A serine at the start of a helix marks this site on the target, an acyl carrier protein from Paenibacillus. Beyond it runs a strip of leucine and isoleucine side chains, bordered by acidic residues. The binder is a helical minibinder of 94 residues. All structures and binding outcomes here come from a prediction model, and none is measured.

Target sequence: MNITTIVEDAIRKVLEVPENHPLNEGLLENGINSLRFIQLVIELELQLDIEFSDEYLSEDNLSTITIEEFSNYIINNFGISNQG

Starting binder: EEEEEEVAREAERVFEILLRIIEELEKEFPGNPEIAQVLDYLERRILRKAEEFESGGEDGGSEEERRRILRFFYRAARNLPLIFADIEEEERRQ

Backbone model:
């Protein structure tokens, strides 16, 4: 399971674009504003069975965060592994 | 002393303000499932955090945890205007 790929697919789902739609590096650059960010969080929490920290959701880092940084946050904070 | 009671009173005040704002937003945008989903999610998170605030002040919690939760409420209050702006901007395009 590649967390970055899961995040990218969730972004595409929130933006309602095709699975192969090219994405920019930044969340905001792709159109993930504050409303869509919460939708993205909801999608990922359900899919990964995790809960994002309240402080992370409350901080004003959305304007500068990249997909890679967001994915690393998930990996580092939740220790998600692929189990079949 | 009474600093901890002041923290609790402030947390309750900010918490009630946050919930009222969310409820008003739900009423302002009825029938928009994307907005309703987001606001329901935020409301549920805030309610859970308030419960943790109350239980965290007893045997299982710490004063440090209560102050973290209060900081969360303050930061949420800063972020709600951003959500408002995004919602209002989408409404303006209609």
């Amino acid at each position: 399971m590649n967390i970055t790929t899961i995040v990218e697919d969730a972004i595409r789902k929130v933006l309602e674009v095709p699975e192969n739609h090219p994405l920019n590096e930044g969340l905001l650059e792709n159109g993930i504003n504050s409303l869509r960010f919460i939708q993205l969080v909801i999608e990922l929490e359900l899919q990964l069975d995790i809960e994002f920290s309240d402080e992370y959701l409350s901080e004003d880092n959305l304007s500068t965060i990249t997909i890679e940084e967001f994915s690393n946050y998930i990996i580092n904070n939740f220790g998600i592994s692929n189990q079949g | 002393e009474e600093e901890e009671e002041e923290v609790a009173r402030e947390a309750e005040r900010v918490f009630e303000i946050l919930l009222r704002i969310i409820e008003e937003l739900e009423k302002e945008f009825p029938g928009n499932p994307e907005i309703a989903q987001v606001l329901d999610y935020l409301e549920r998170r805030i309610l859970r955090k308030a419960e943790e605030f109350e239980s965290g002040g007893e045997d299982g919690g710490s004063e440090e945890e209560r102050r973290r939760i209060l900081r969360f409420f303050y930061r949420a209050a800063r972020n709600l205007p951003l959500i408002f702006a995004d919602i209002e901007e989408e409404e303006r395009r209609q």

At the start, the binder's second helix lays Q37, V38 and Y41 along the target's L35, I38 and I42, while R45, R48 and K49 meet the target's acidic E45, E51 and D54. From the third helix, D86 hydrogen-bonds to that serine, S34.

## Round 1: R68A

Binder R68, on the third helix, makes no lasting contact with the target. Trimming it to alanine is predicted to improve binding, and the variant becomes the running best. The alanine makes no lasting contact either, so the contacts leave the gain unexplained.

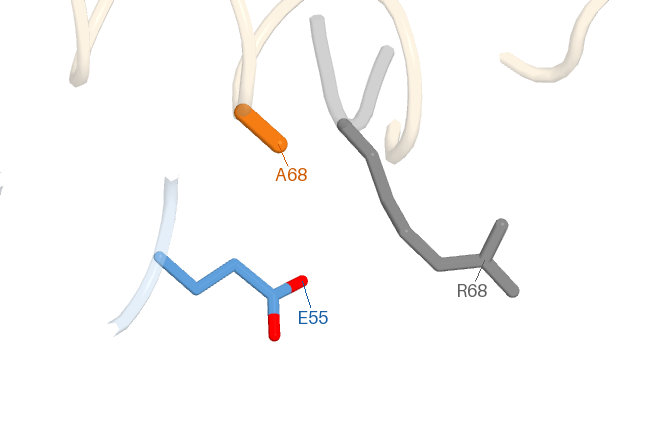
R68A near target E55, with the old side chain gray, the new one orange and target residues blue. Here and below, any dashes link polar atoms that lie close in one sampled model; only those that persist from model to model count as bonds in the text.

## Round 2: K49R

K49, on the binder's second helix, lies against target D54 and forms a salt bridge with it. With arginine, predicted binding is essentially unchanged, so lysine stays. The broader guanidinium group bridges both E51 and D54 of the target, but E51 already has binder R45 and R48 as partners, which may make another redundant.

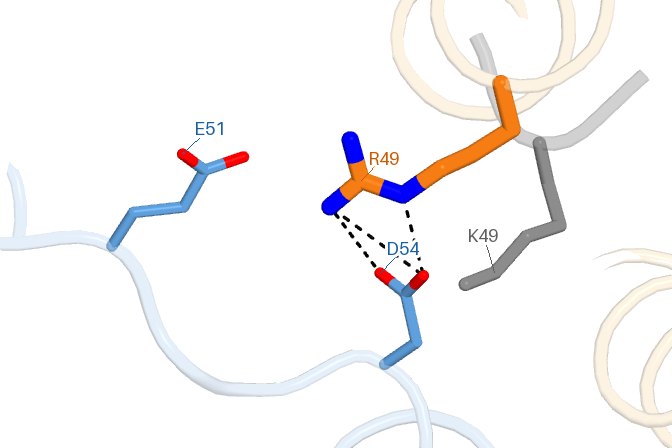
K49R beside target E51 and D54.

## Round 3: V38I

Binder V38 sits on the second helix among target L35, I38 and Q39. Isoleucine, just one carbon larger, is predicted to impair binding and is dropped. The variant cannot be placed reliably on the target, so we can only infer that the space is too tight for it.

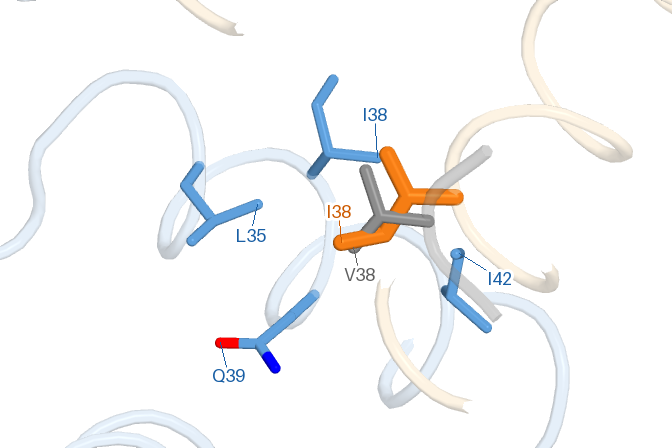
V38I among target L35, I38, Q39 and I42.

## Round 4: N79L

In the running best, N79 of the third helix only grazes target L57. Leucine here is predicted to boost binding and is carried forward. It lightly touches target S34, I38, L57 and S58, and binder R45 now rests against L57 too. A nonpolar side chain probably suits this edge of the hydrophobic strip better than an amide.

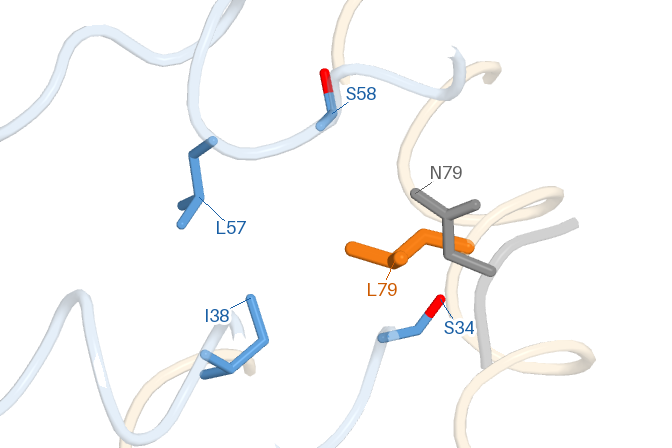
N79L with target S34, I38, L57 and S58.

## Round 5: E52R+I87A

Binder E52, on the second helix, has no regular partner on the target, while I87, on the third, leans on target L35. Together the substitutions are predicted to improve binding, and both are kept. R52 also lacks a partner, A87 just brushes L35, and binder I35 now meets that leucine. Repacking may help, as may a less negative charge near an acidic target, but the two effects cannot be separated.

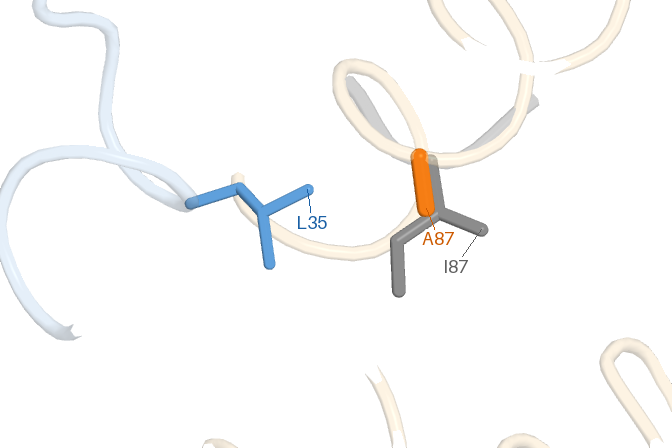
I87A next to target L35.

## Round 6: F72L

The ring of F72, on the binder's third helix, lies against target D54. Leucine is predicted to diminish binding sharply, so phenylalanine remains. L72 still reaches D54 and adds target E55, but binder R45 loses its close fit against target E51. The flat ring may help organize this charged corner in a way a branched side chain cannot.

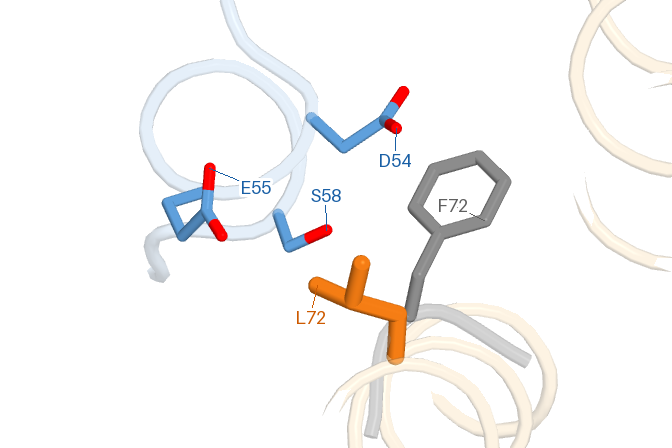
F72L with target D54, E55 and S58.

## Round 7: K49R

The arginine substitution returns on the updated binder, where K49 still pairs with target D54. Binding is predicted to stay about level, and the running best stands. Arginine again spans target E51 and D54, suggesting that either positive side chain serves here.

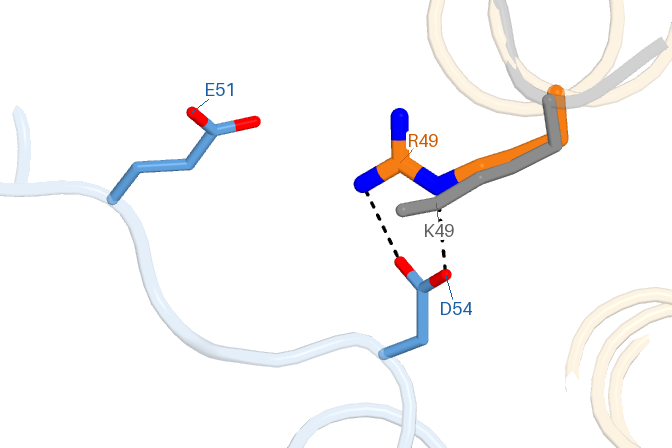
K49R facing target E51 and D54.

## Round 8: I35V

Binder I35, on the second helix, rests on target L35. Shortening it to valine makes little difference to predicted binding, and isoleucine is retained. Valine preserves the leucine contact, which likely explains the tolerance, although binder D86 loses a hydrogen bond to that leucine's backbone.

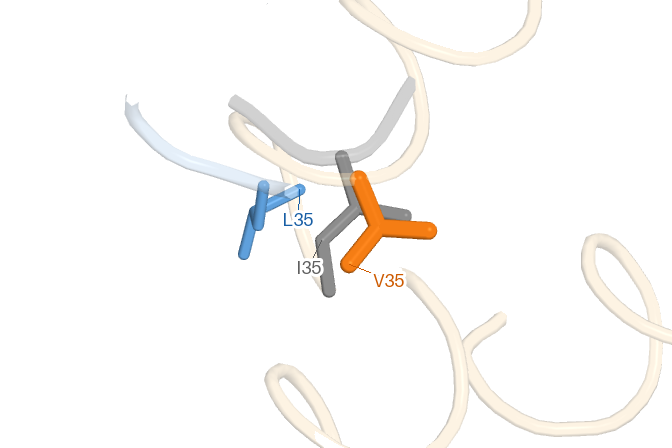
Binder substitution I35V beside target L35.

## Round 9: I35W+F72P+R75S

Binder I35, F72 and R75 contact target L35, D54 and S58, respectively. Replacing all three is predicted to impair binding severely, and none of the changes is kept. No dependable arrangement of the complex emerges. Proline is a natural suspect, since it removes the ring and can disrupt the third helix, but the bulky tryptophan or the serine could also contribute.

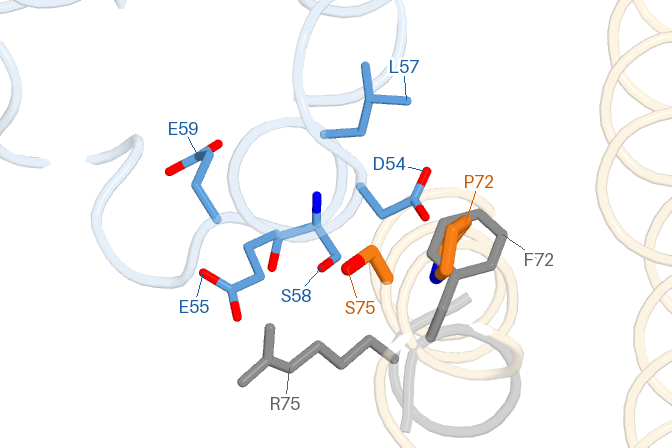
F72P+R75S laid onto the earlier design's pose, near target D54, E55, L57, S58 and E59.

## Round 10: A76M

A76, on the binder's third helix, makes no consistent contact with the target. Methionine is predicted to boost binding, giving a new running best. It reaches target S58, while binder L42 settles against target I38 and binder I35 leaves target L35. The long, flexible side chain plausibly fills a gap beside the target's loop.

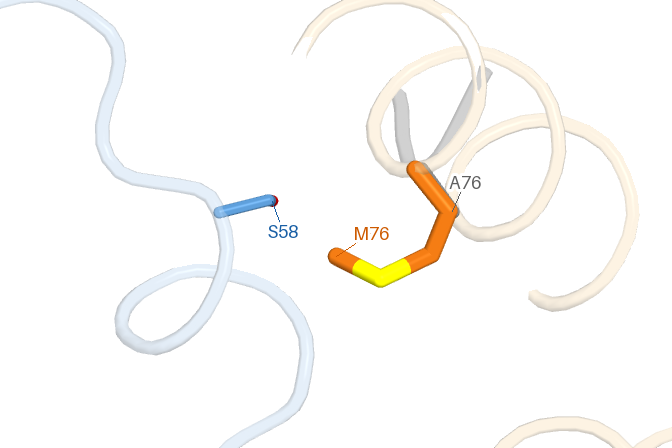
A76M near target S58.

## Round 11: E34D

E34, on the binder's second helix, sits close to the like charge of target E16. The shorter aspartate leaves predicted binding much as it is and is not adopted. It touches and hydrogen-bonds to target Q39, but remains near E16, so any repulsion presumably persists.

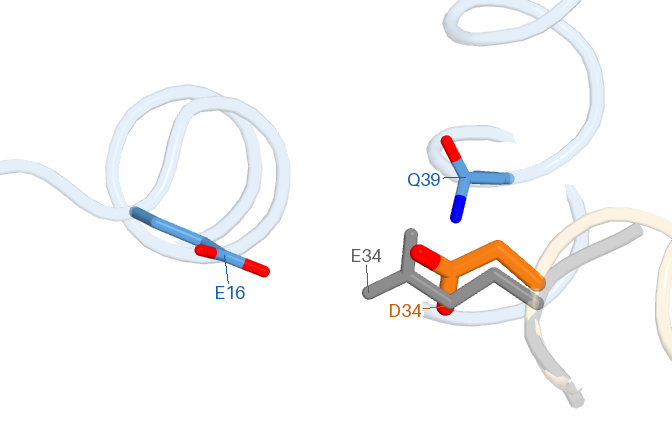
E34D with target E16 and Q39.

## Round 12: R45Y

From the second helix, binder R45 forms salt bridges with target E45, E51 and D54, lies against E51 and L57, and hydrogen-bonds to the backbone of F52. Tyrosine is predicted to diminish binding greatly, so arginine stays. The model finds no convincing placement for the variant, probably because a neutral ring cannot satisfy a cluster of carboxylates.

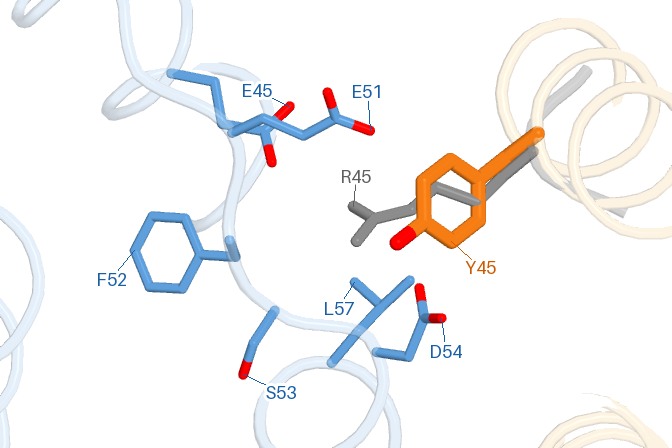
R45Y laid onto the earlier design's pose, among target E45, E51, F52, D54 and L57.

## Round 13: I35V+Q37L+R75A

On the binder's second helix, I35 now has no stable contact and Q37 lies against target I42; on the third, R75 meets target S58. The combination is predicted to improve binding and becomes the running best. V35 skims target L35, L37 keeps the I42 contact, and A75 just reaches S58. Binder E34 also gains contact with target Q39, and binder E90 hydrogen-bonds to target N33. Leucine against isoleucine is an appealing match, but no variant isolates it, so the credit belongs to the set.

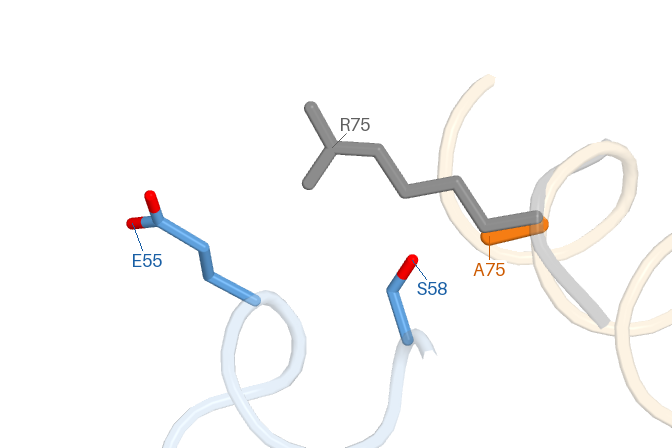
R75A near target E55 and S58.

## Round 14: E34D

Binder E34, still near target E16, now also touches target Q39 and forms a salt bridge with target R36. In this setting aspartate again has no clear effect on predicted binding, and glutamate stays. D34 keeps those neighbors, fits against R36 and adds a hydrogen bond to Q39. The two acids appear interchangeable here.

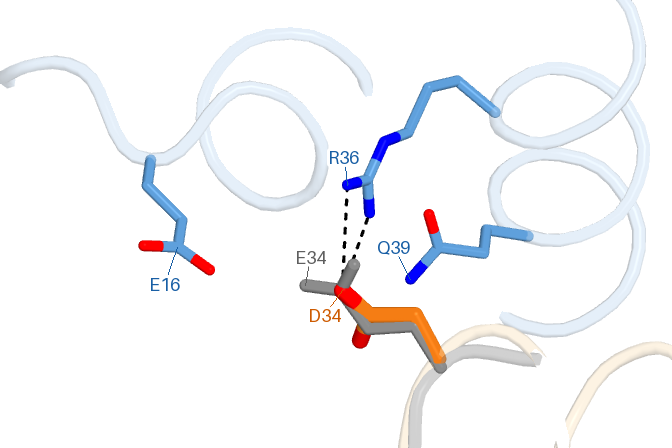
E34D with target E16, R36 and Q39.

## Round 15: V38S

Binder V38 nestles against target L35 and I38. A small, polar serine is predicted to impair binding and is set aside. It keeps I38 but loses L35, and new contacts from binder E34 to target L35 and binder Y41 to target V41 do not compensate. Taken with the isoleucine result, this suggests a snug, nonpolar space about the size of valine.

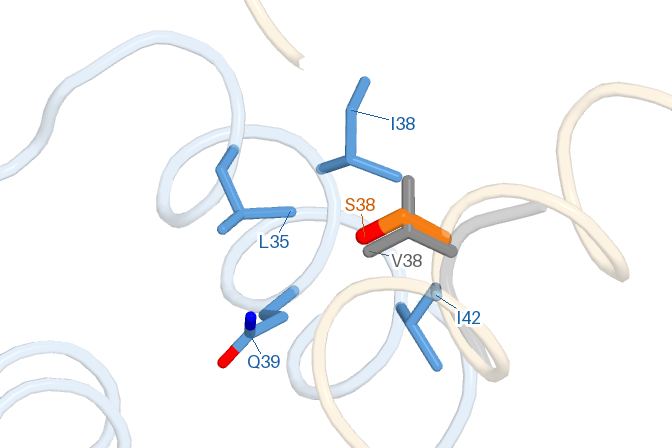
V38S among target L35, I38, Q39 and I42.

## Round 16: V35M+R45L+A87T

Binder V35 and A87 each brush target L35, while R45 sits in the acidic cluster. This set is predicted to diminish binding drastically, leaving the running best in place. There is no trustworthy bound structure to inspect. Loss of the arginine's charge is the likeliest cause, given R45Y, though the other substitutions may share the blame.

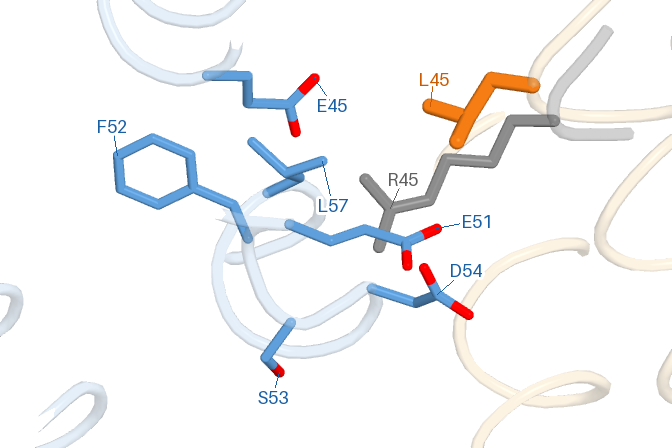
R45L laid onto the earlier design's pose, among target E45, E51, F52, D54 and L57.

## The resulting design

The overall best is the design from round 13, which carries I35V+Q37L+E52R+R68A+R75A+A76M+N79L+I87A. It is predicted to bind far better than the start, with a confidently modelled interface.

Final binder: EEEEEEVAREAERVFEILLRIIEELEKEFPGNPEVALVLDYLERRILRKAERFESGGEDGGSEEERRAILRFFYAMARLLPLIFADAEEEERRQ

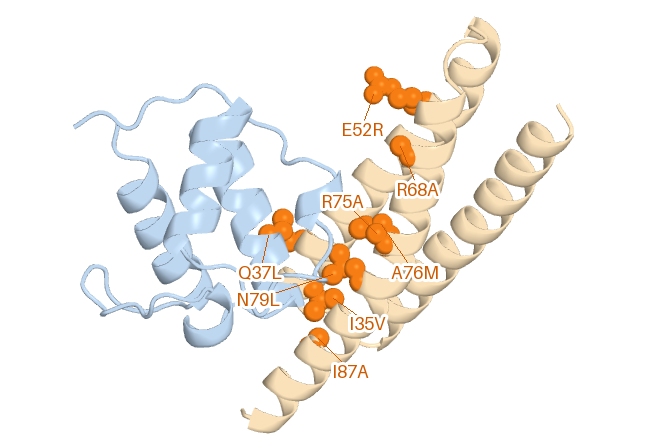
The final complex, with the target pale blue, the binder pale orange and side chains that differ from the start as orange spheres.

## What this target wants

The predictions favor a binder that covers the hydrophobic strip and brings positive charge to the acids beside it. Binder L37, V38, Y41, L42, L79 and I83 cover target L35, I38 and I42, with Y41 also hydrogen-bonding to target E45. Binder R45 ties together target E45, E51 and D54, supported by R48 and by lysine or arginine at 49.

Along the third helix, they favor phenylalanine at 72 against target D54, methionine over alanine at 76, and leucine over asparagine at 79. Binder R78 pairs with target D60, while D86 and E90 make polar contacts around target N33, S34 and R36, though no round tests those binder positions.

The changes to avoid, by these predictions, are a neutral residue at binder position 45, loss of the ring at 72, and a larger or polar replacement for valine at 38. Extra polar contacts at 34 and 49 bring no clear predicted benefit, so a new contact alone is weak evidence of a better design.